User: The target is the enamine deaminase RidA from Alphaproteobacteria: MAKITRTNPEGISKPFSNYSHVVTAEGAQKLVFCAGQVGADVDGKVLPPDDFDAQAKMVMANLTKALAAGGAKIADVTKITIYICNPHDVPKARGLLQTYFAGAAPASTLCILRGLANPNFLLEIEAIAAV

The starting design is a 68-residue minibinder: GEYSGWTEEELEEAAYEIAEEYREEYAEENGVEAELLTVYADYENPNIWYIMILDSKGDVVVVKLILD

Here is the predicted structure of the unmutated complex.
């Protein structure tokens, strides 16, 4: 099993949400790389383009299943990147860390993009885990 | 508490048992089907566990469990 250490070093401002500035994984037996997950169901149908919360729930269900396919759980995630398209969604995106990555505190990047591969996607989350 | 002195393996078994009971109660109370997506320990405190459930309406719920 990997030895995972989470730190917020002195000299860097306190994280703006529930993430760690640095996550190290020593002696990992396996790295799990999840492609970015989007608000689409099993048939590829995109959830309503005006419902960030519904898309976020689908993203998290998809990501959790992708992690499980690699034998990883939420607490094994070392790094995520959250992509959103609307700056007004920043508070909701930060809330995802508190709700869906509770007890995990991965390293995190949040980017506001001009768009995602389908203009109806409101967010996308990719993850890296170590087991 | 009740879980004082339990091994990590015993705490994990208890967390999974409680998670399955919660999933059944949640499904019945809300009139939905429910899937247990994951159960995992807090990275700092092995007595804190998280349960994540997906229901048939597409809702995802995260529940904090304290085994003390």
């Amino acid at each position: 099993m990997a030895k995972i250490t989470r730190t917020n070093p002195e000299g860097i401002s306190k994280p703006f949400s529930n993430y760690s500035h640095v996550v190290t994984a020593e002696g990992a037996q396996k790295l799990v790389f999840c492609a970015g997950q989007v608000g689409a169901d099993v048939d590829g149908k995109v959830l309503p383009p005006d419902d960030f919360d519904a898309q976020a729930k689908m993203v998290m269900a998809n990501l959790t299943k992708a992690l499980a396919a690699g034998g990883a759980k939420i607490a094994d995630v070392t790094k995520i990147t959250i992509y959103i398209c609307n700056p007004h969604d920043v508070p909701k995106a930060r809330g995802l860390l508190q709700t869906y990555f509770a007890g995990a505190a991965p390293a995190s990047t949040l980017c506001i993009l001009r768009g995602l591969a389908n203009p109806n996607f409101l967010l996308e989350i990719e993850a890296i885990a170590a087991v | 508490g009740e879980y004082s002195g339990w091994t990590e393996e015993e705490l994990e078994e208890a967390a999974y048992e409680i998670a399955e009971e919660y999933r059944e109660e949640y499904a019945e109370e809300n009139g939905v089907e429910a899937e247990l997506l994951t159960v995992y320990a807090d990275y700092e405190n092995p007595n804190i566990w998280y349960i994540m459930i997906l229901d048939s309406k597409g809702d995802v719920v995260v529940v904090k469990l304290i085994l003390d």

Where does it sit on the target?

Expert: It covers the target's helical residues K57, A61, T64, K65, I74, A75, T99 and Y100, along with loop residues K73 and A102 to A105, and R6 on a strand. The binder meets them mostly with three strands, helped by its first helix and a loop. All structures and affinity changes here are computed, and none has been checked by experiment.

User: What does V39Q+Y40W+A41E do to the binder?

Expert: Predicted affinity falls sharply, and the mutant has no reliable pose. All three positions are on the binder's first strand. V39 makes a backbone hydrogen bond to target K73, while Y40 lies against target K73, I74, A75 and A102 and hydrogen-bonds to the A102 backbone. Tryptophan may not reproduce that fit, but the substitutions cannot be judged separately.

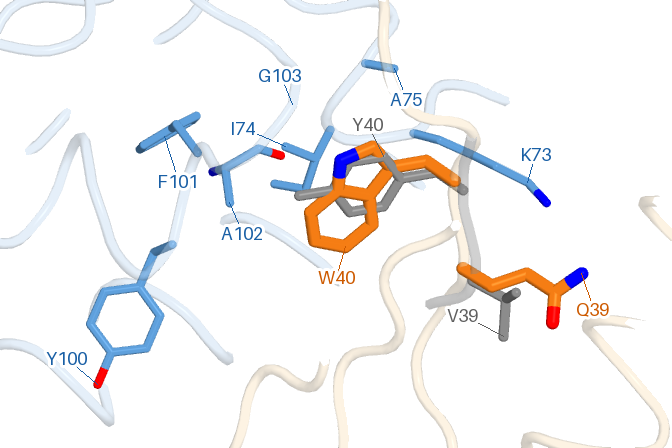
Y40W and V39Q laid onto the earlier pose near target K73, I74, A75 and A102, with old side chains gray, new ones orange and target residues blue. Dashes in these pictures mark polar contacts in a single prediction; the text follows the consensus of the predictions, so the two can differ.

User: And D59L?

Expert: This brings a large fall in predicted affinity, with no dependable placement on the target. Binder D59, on the third strand, forms a salt bridge with target K57. Leucine cannot pair with a positive charge, which suggests that this bridge helps secure the complex.

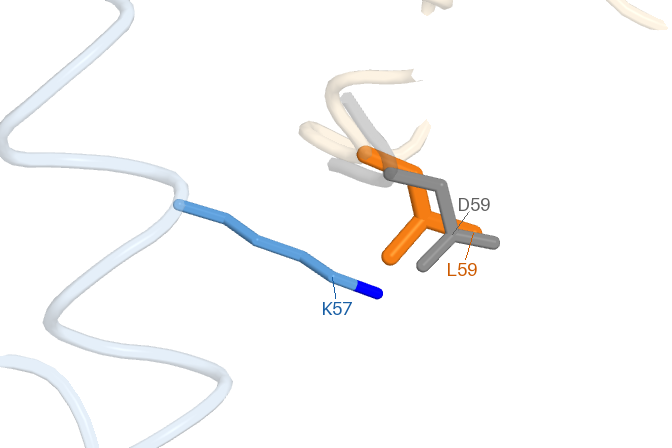
D59L beside target K57.

User: What about A41I alone?

Expert: Again predicted affinity falls steeply, and the pose becomes uncertain. Binder A41 only grazes target A75 and G103, so its contacts do little to explain this. A larger, branched side chain may disturb the strand that presents neighboring Y40.

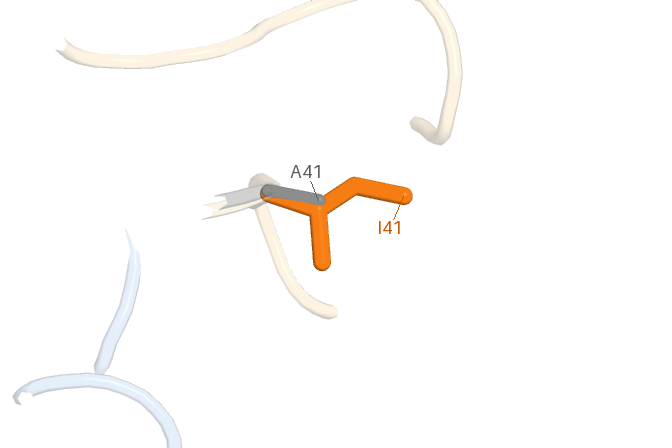
A41I laid onto the earlier pose, with no target residue near enough to draw.

User: How does Y16F+E35H+Y43F fare?

Expert: Predicted affinity falls a long way, leaving no trustworthy pose. Binder Y16, on the first helix, hydrogen-bonds to target K73, and binder E35, on the first strand, pairs with target K65. Y43, in a binder loop, rests on target R6 and G103 to A105, with a backbone hydrogen bond to G103. The mutant removes both tyrosine hydroxyls and a negative charge, and any of these losses could matter.

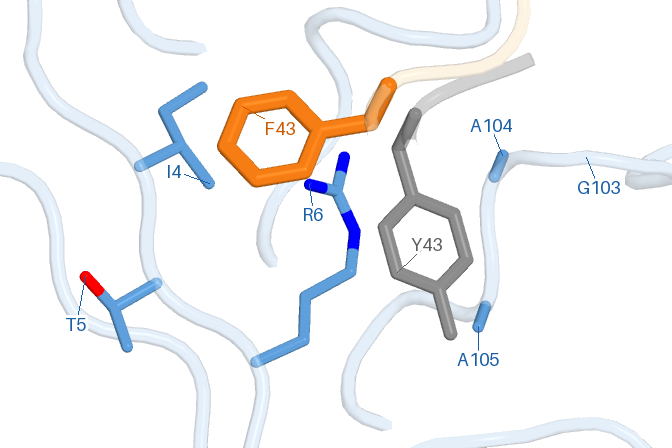
Y43F laid onto the earlier pose near target R6, G103, A104 and A105.

User: What happens with M52W?

Expert: Predicted affinity falls. On the binder's second strand, M52 touches target Y100, and tryptophan extends that reach to target M60, T64 and I74. However, the binder loses the bridge from E35 to target K65, the packing of Y40 on target A102, and that of L54 on target A61. The bulky ring seems to gain its contacts by displacing others.

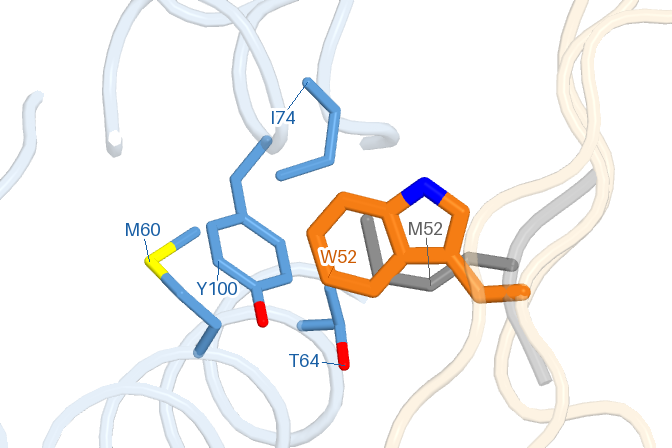
M52W among target M60, T64, I74 and Y100.

User: And E35R+L37I+A41S?

Expert: The fall in predicted affinity is large, and no convincing pose emerges. Arginine puts a positive charge where binder E35 pairs with target K65, so repulsion is plausible. But isoleucine also reshapes binder position 37, which lies against target A61 and K65, and serine makes position 41 polar, so the cause stays open.

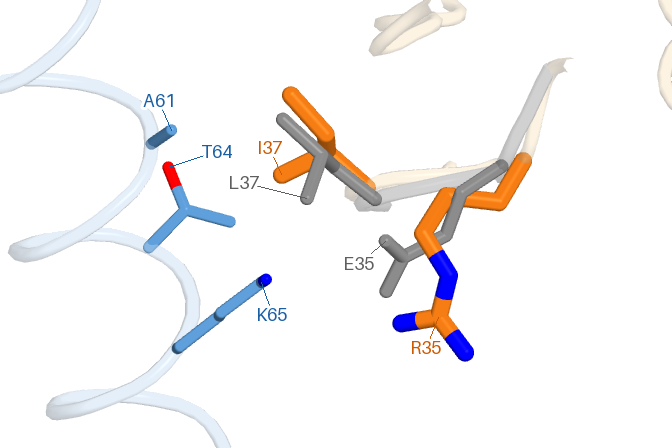
L37I and E35R laid onto the earlier pose near target A61, T64 and K65.

User: What does L54F do?

Expert: Predicted affinity stays about the same. Binder L54, on the second strand, touches target A61, and phenylalanine keeps that contact while reaching target M58. The ring appears to fit this nonpolar patch but brings no clear benefit, so the starting design remains the current lead.

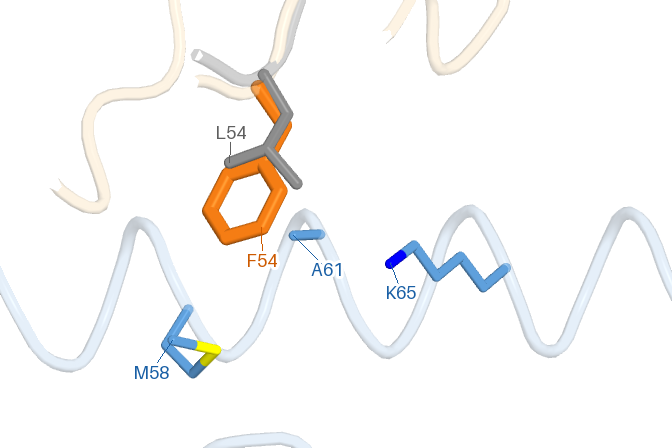
L54F near target M58, A61 and K65.

User: What about Y16E+T38D+G58D?

Expert: Predicted affinity rises, and this mutant becomes the current lead. Binder E16 forms a salt bridge with target K73 in place of the tyrosine's hydrogen bond, and binder E12 now pairs with that lysine too. On the first strand, T38 touches target T64, whereas D38 lies against target K73 and I74 and hydrogen-bonds to the I74 backbone. On the third strand, G58 only skims target K57, while D58 rests on target M58.

Binder L37 and M52 also gain contact with target T64, though binder Y40 loses target K73 and binder V62 loses target T99. Acidic groups around K73 are a plausible source of the gain, but no single substitution can be credited.

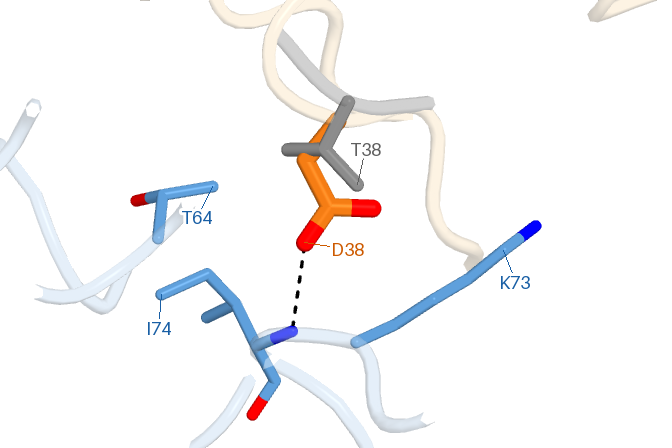
T38D beside target T64, K73 and I74.

User: On that lead, what does L37V+Y43K+N45E do?

Expert: It makes predicted affinity fall. The shorter valine at binder position 37 keeps target T64 but loses A61 and K65. Binder K43 retains target R6, A105 and the backbone bond to G103, and adds a hydrogen bond to target S20, but gives up packing on G103 and A104. Binder loop position 45 has no lasting contact either way.

Binder D38 gains a bond to the target's A75 backbone, and Y40 reaches target G103 and A104. Yet the bridges from binder E12 and E16 to target K73, and from E35 to target K65, all disappear, which may outweigh those gains.

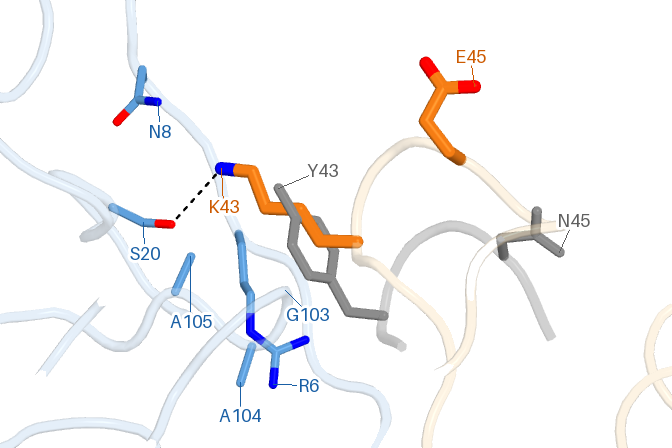
Y43K and N45E near target R6, S20 and G103 to A105.

User: And E16Q+E35Q+Y50Q?

Expert: Predicted affinity falls heavily, and the binder cannot be placed with confidence. Glutamine keeps roughly the shape of binder E16 and E35 but lacks the charge that pairs them with target K73 and K65. It also replaces the ring of Y50, on the second strand, which covers target A102 and G103. Lost charge, lost packing or both could be responsible.

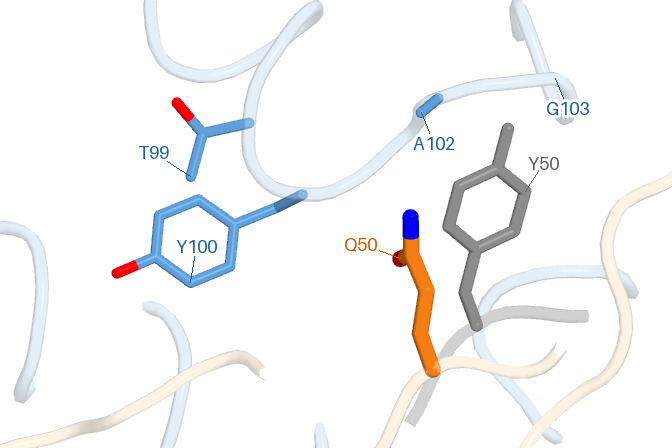
Y50Q near target T99, Y100, A102 and G103.

User: How about E35I+Y43N+M52L?

Expert: Here too there is a steep fall in predicted affinity, with no credible pose. The binder gives up the acid facing target K65 and the ring lying on target R6 and G103 to A105. Flexible M52, which fits against target T64, I74 and Y100 in the current lead, becomes a branched leucine. Their separate effects are unknown.

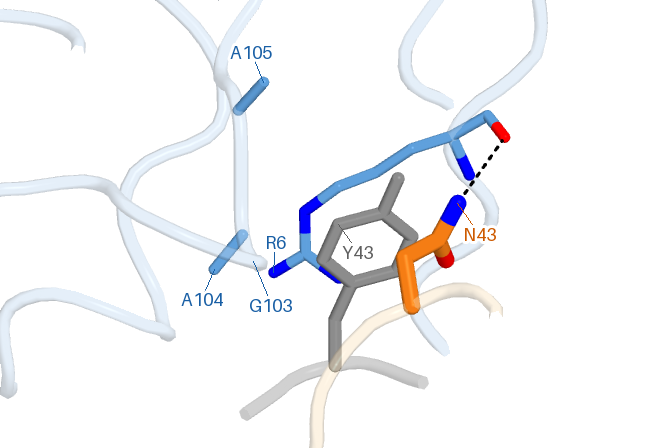
Y43N near target R6, G103, A104 and A105.

User: What does K64Q change?

Expert: Predicted affinity holds about level. Neither lysine nor glutamine at this position on the binder's third strand keeps up a contact with the target, which fits the lack of effect. The substitution is not kept.

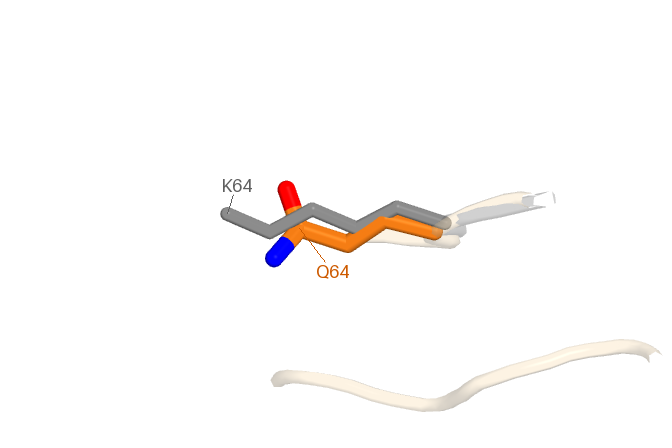
K64Q, with no target residue within drawing range.

User: What about L54F again, now on top of Y16E+T38D+G58D?

Expert: This time predicted affinity rises, and L54F joins the current lead. As before, binder F54 keeps target A61 and adds target M58, so its own contacts do not explain the different outcome. Binder D58 now also touches that methionine, and the earlier substitutions may position the ring more favorably, but that is an inference.

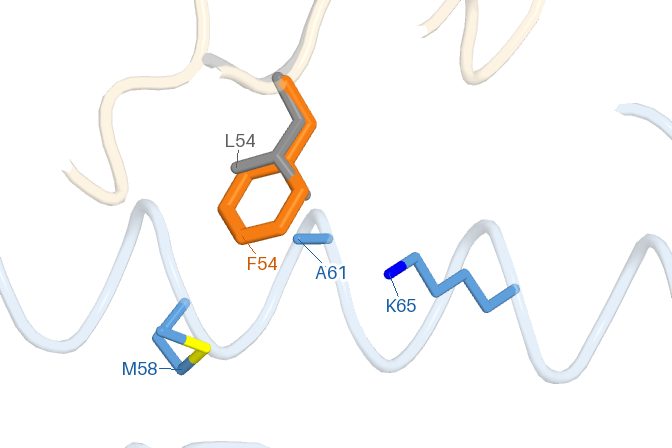
L54F alongside target M58, A61 and K65.

User: And Y50F?

Expert: There is essentially no change in predicted affinity, so Y50 stays. Binder F50 covers target A102 and G103 just as tyrosine does. The hydroxyl appears dispensable, with the flat ring providing the contact against these small residues.

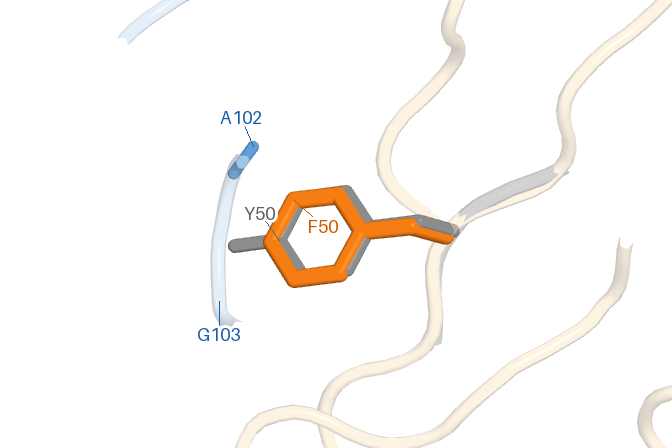
Y50F against target A102 and G103.

User: What happens with D38W?

Expert: Predicted affinity falls sharply, and the pose is no longer reliable. Binder D38 fits against target K73 and I74 and hydrogen-bonds to the I74 backbone. Tryptophan removes that acidic group and adds considerable bulk. Since threonine also supports a pose here, the position seems to suit a small polar side chain.

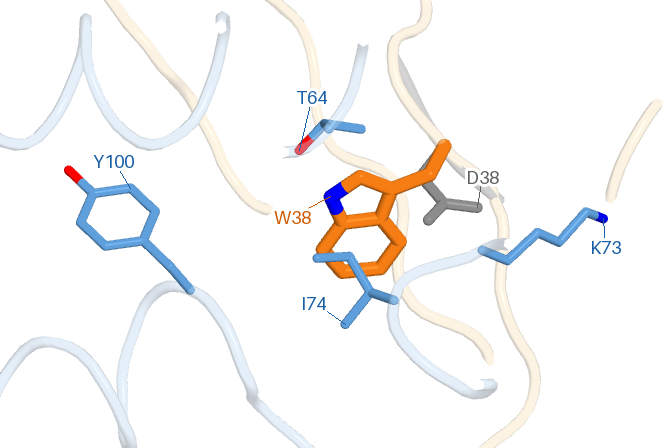
D38W laid onto the earlier pose near target T64, K73, I74 and Y100.

User: And E35F by itself?

Expert: Predicted affinity falls. The salt bridge from binder E35 to target K65 is lost, and phenylalanine finds no stable contact to replace it. As a lone substitution, this supports a role for the acid. It may also account for part of the losses in the combined mutants that change E35.

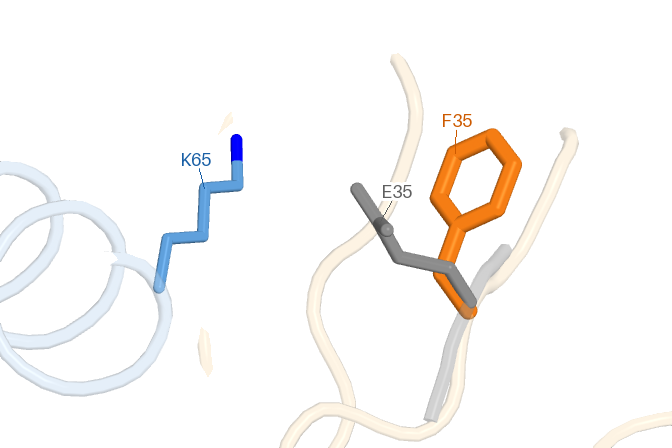
E35F near target K65.

User: What does E12D+Y50H+V60L do?

Expert: Predicted affinity is roughly unchanged, and the current lead stands. On the binder's first helix, the shorter D12 loses the bridge that E12 makes to target K73. Binder H50 still covers target A102 and G103. On the third strand, L60 keeps valine's contacts with target K57 and Y100 and adds target M60. Binder D38 gains target T64 and Y40 regains target K73, while D59 loses its packing on target K57. These effects may cancel, or each may be small.

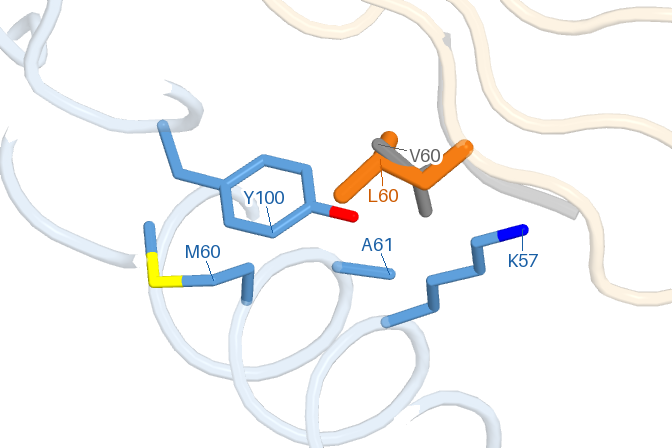
V60L near target K57, M60, A61 and Y100.

User: Which design comes out best overall?

Expert: The one carrying Y16E+T38D+L54F+G58D, whose predicted affinity is far above that of the starting design and whose interface is modelled with confidence: GEYSGWTEEELEEAAEEIAEEYREEYAEENGVEAELLDVYADYENPNIWYIMIFDSKDDVVVVKLILD

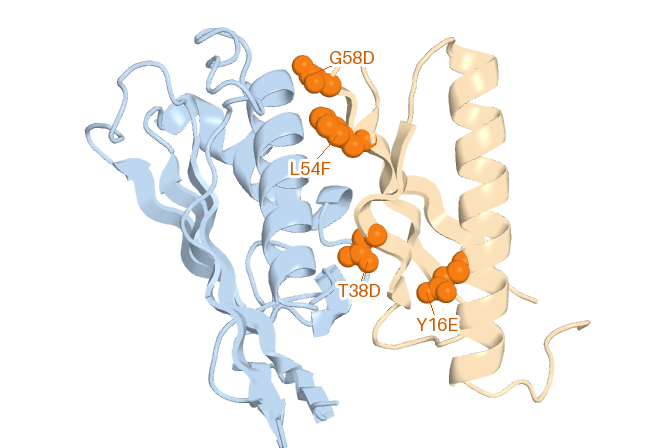
The final complex, with the target pale blue, the binder pale orange and side chains that differ from the start as orange spheres.

User: What does this target want from a binder?

Expert: The predictions favor acidic side chains facing the target's lysines: binder D59 at K57, E35 at K65, and E16 with E12 at K73. The evidence is most direct for D59 and E35, while E12 may be less important. They also favor a small polar residue at binder position 38, where aspartate bonds to the target's I74 backbone, next to the backbone bond from binder V39 to target K73.

Around these, the favored design uses nonpolar side chains of fitting size: binder L37 on target A61, T64 and K65, F54 on target M58 and A61, and M52, V60 and V62 on target Y100. The benefit of F54 appears only alongside Y16E+T38D+G58D. Binder rings at 40, 43 and 50 cover the target's A102 to A105 loop. Position 50 tolerates other rings, whereas Y40 and Y43 are changed only in combinations, so their individual importance is uncertain.

The predictions disfavor hydrophobic replacements for binder E35 or D59, tryptophan at 38 or 52, and isoleucine in place of the small A41. They favor added contact only where the existing charge pairs and packing largely survive.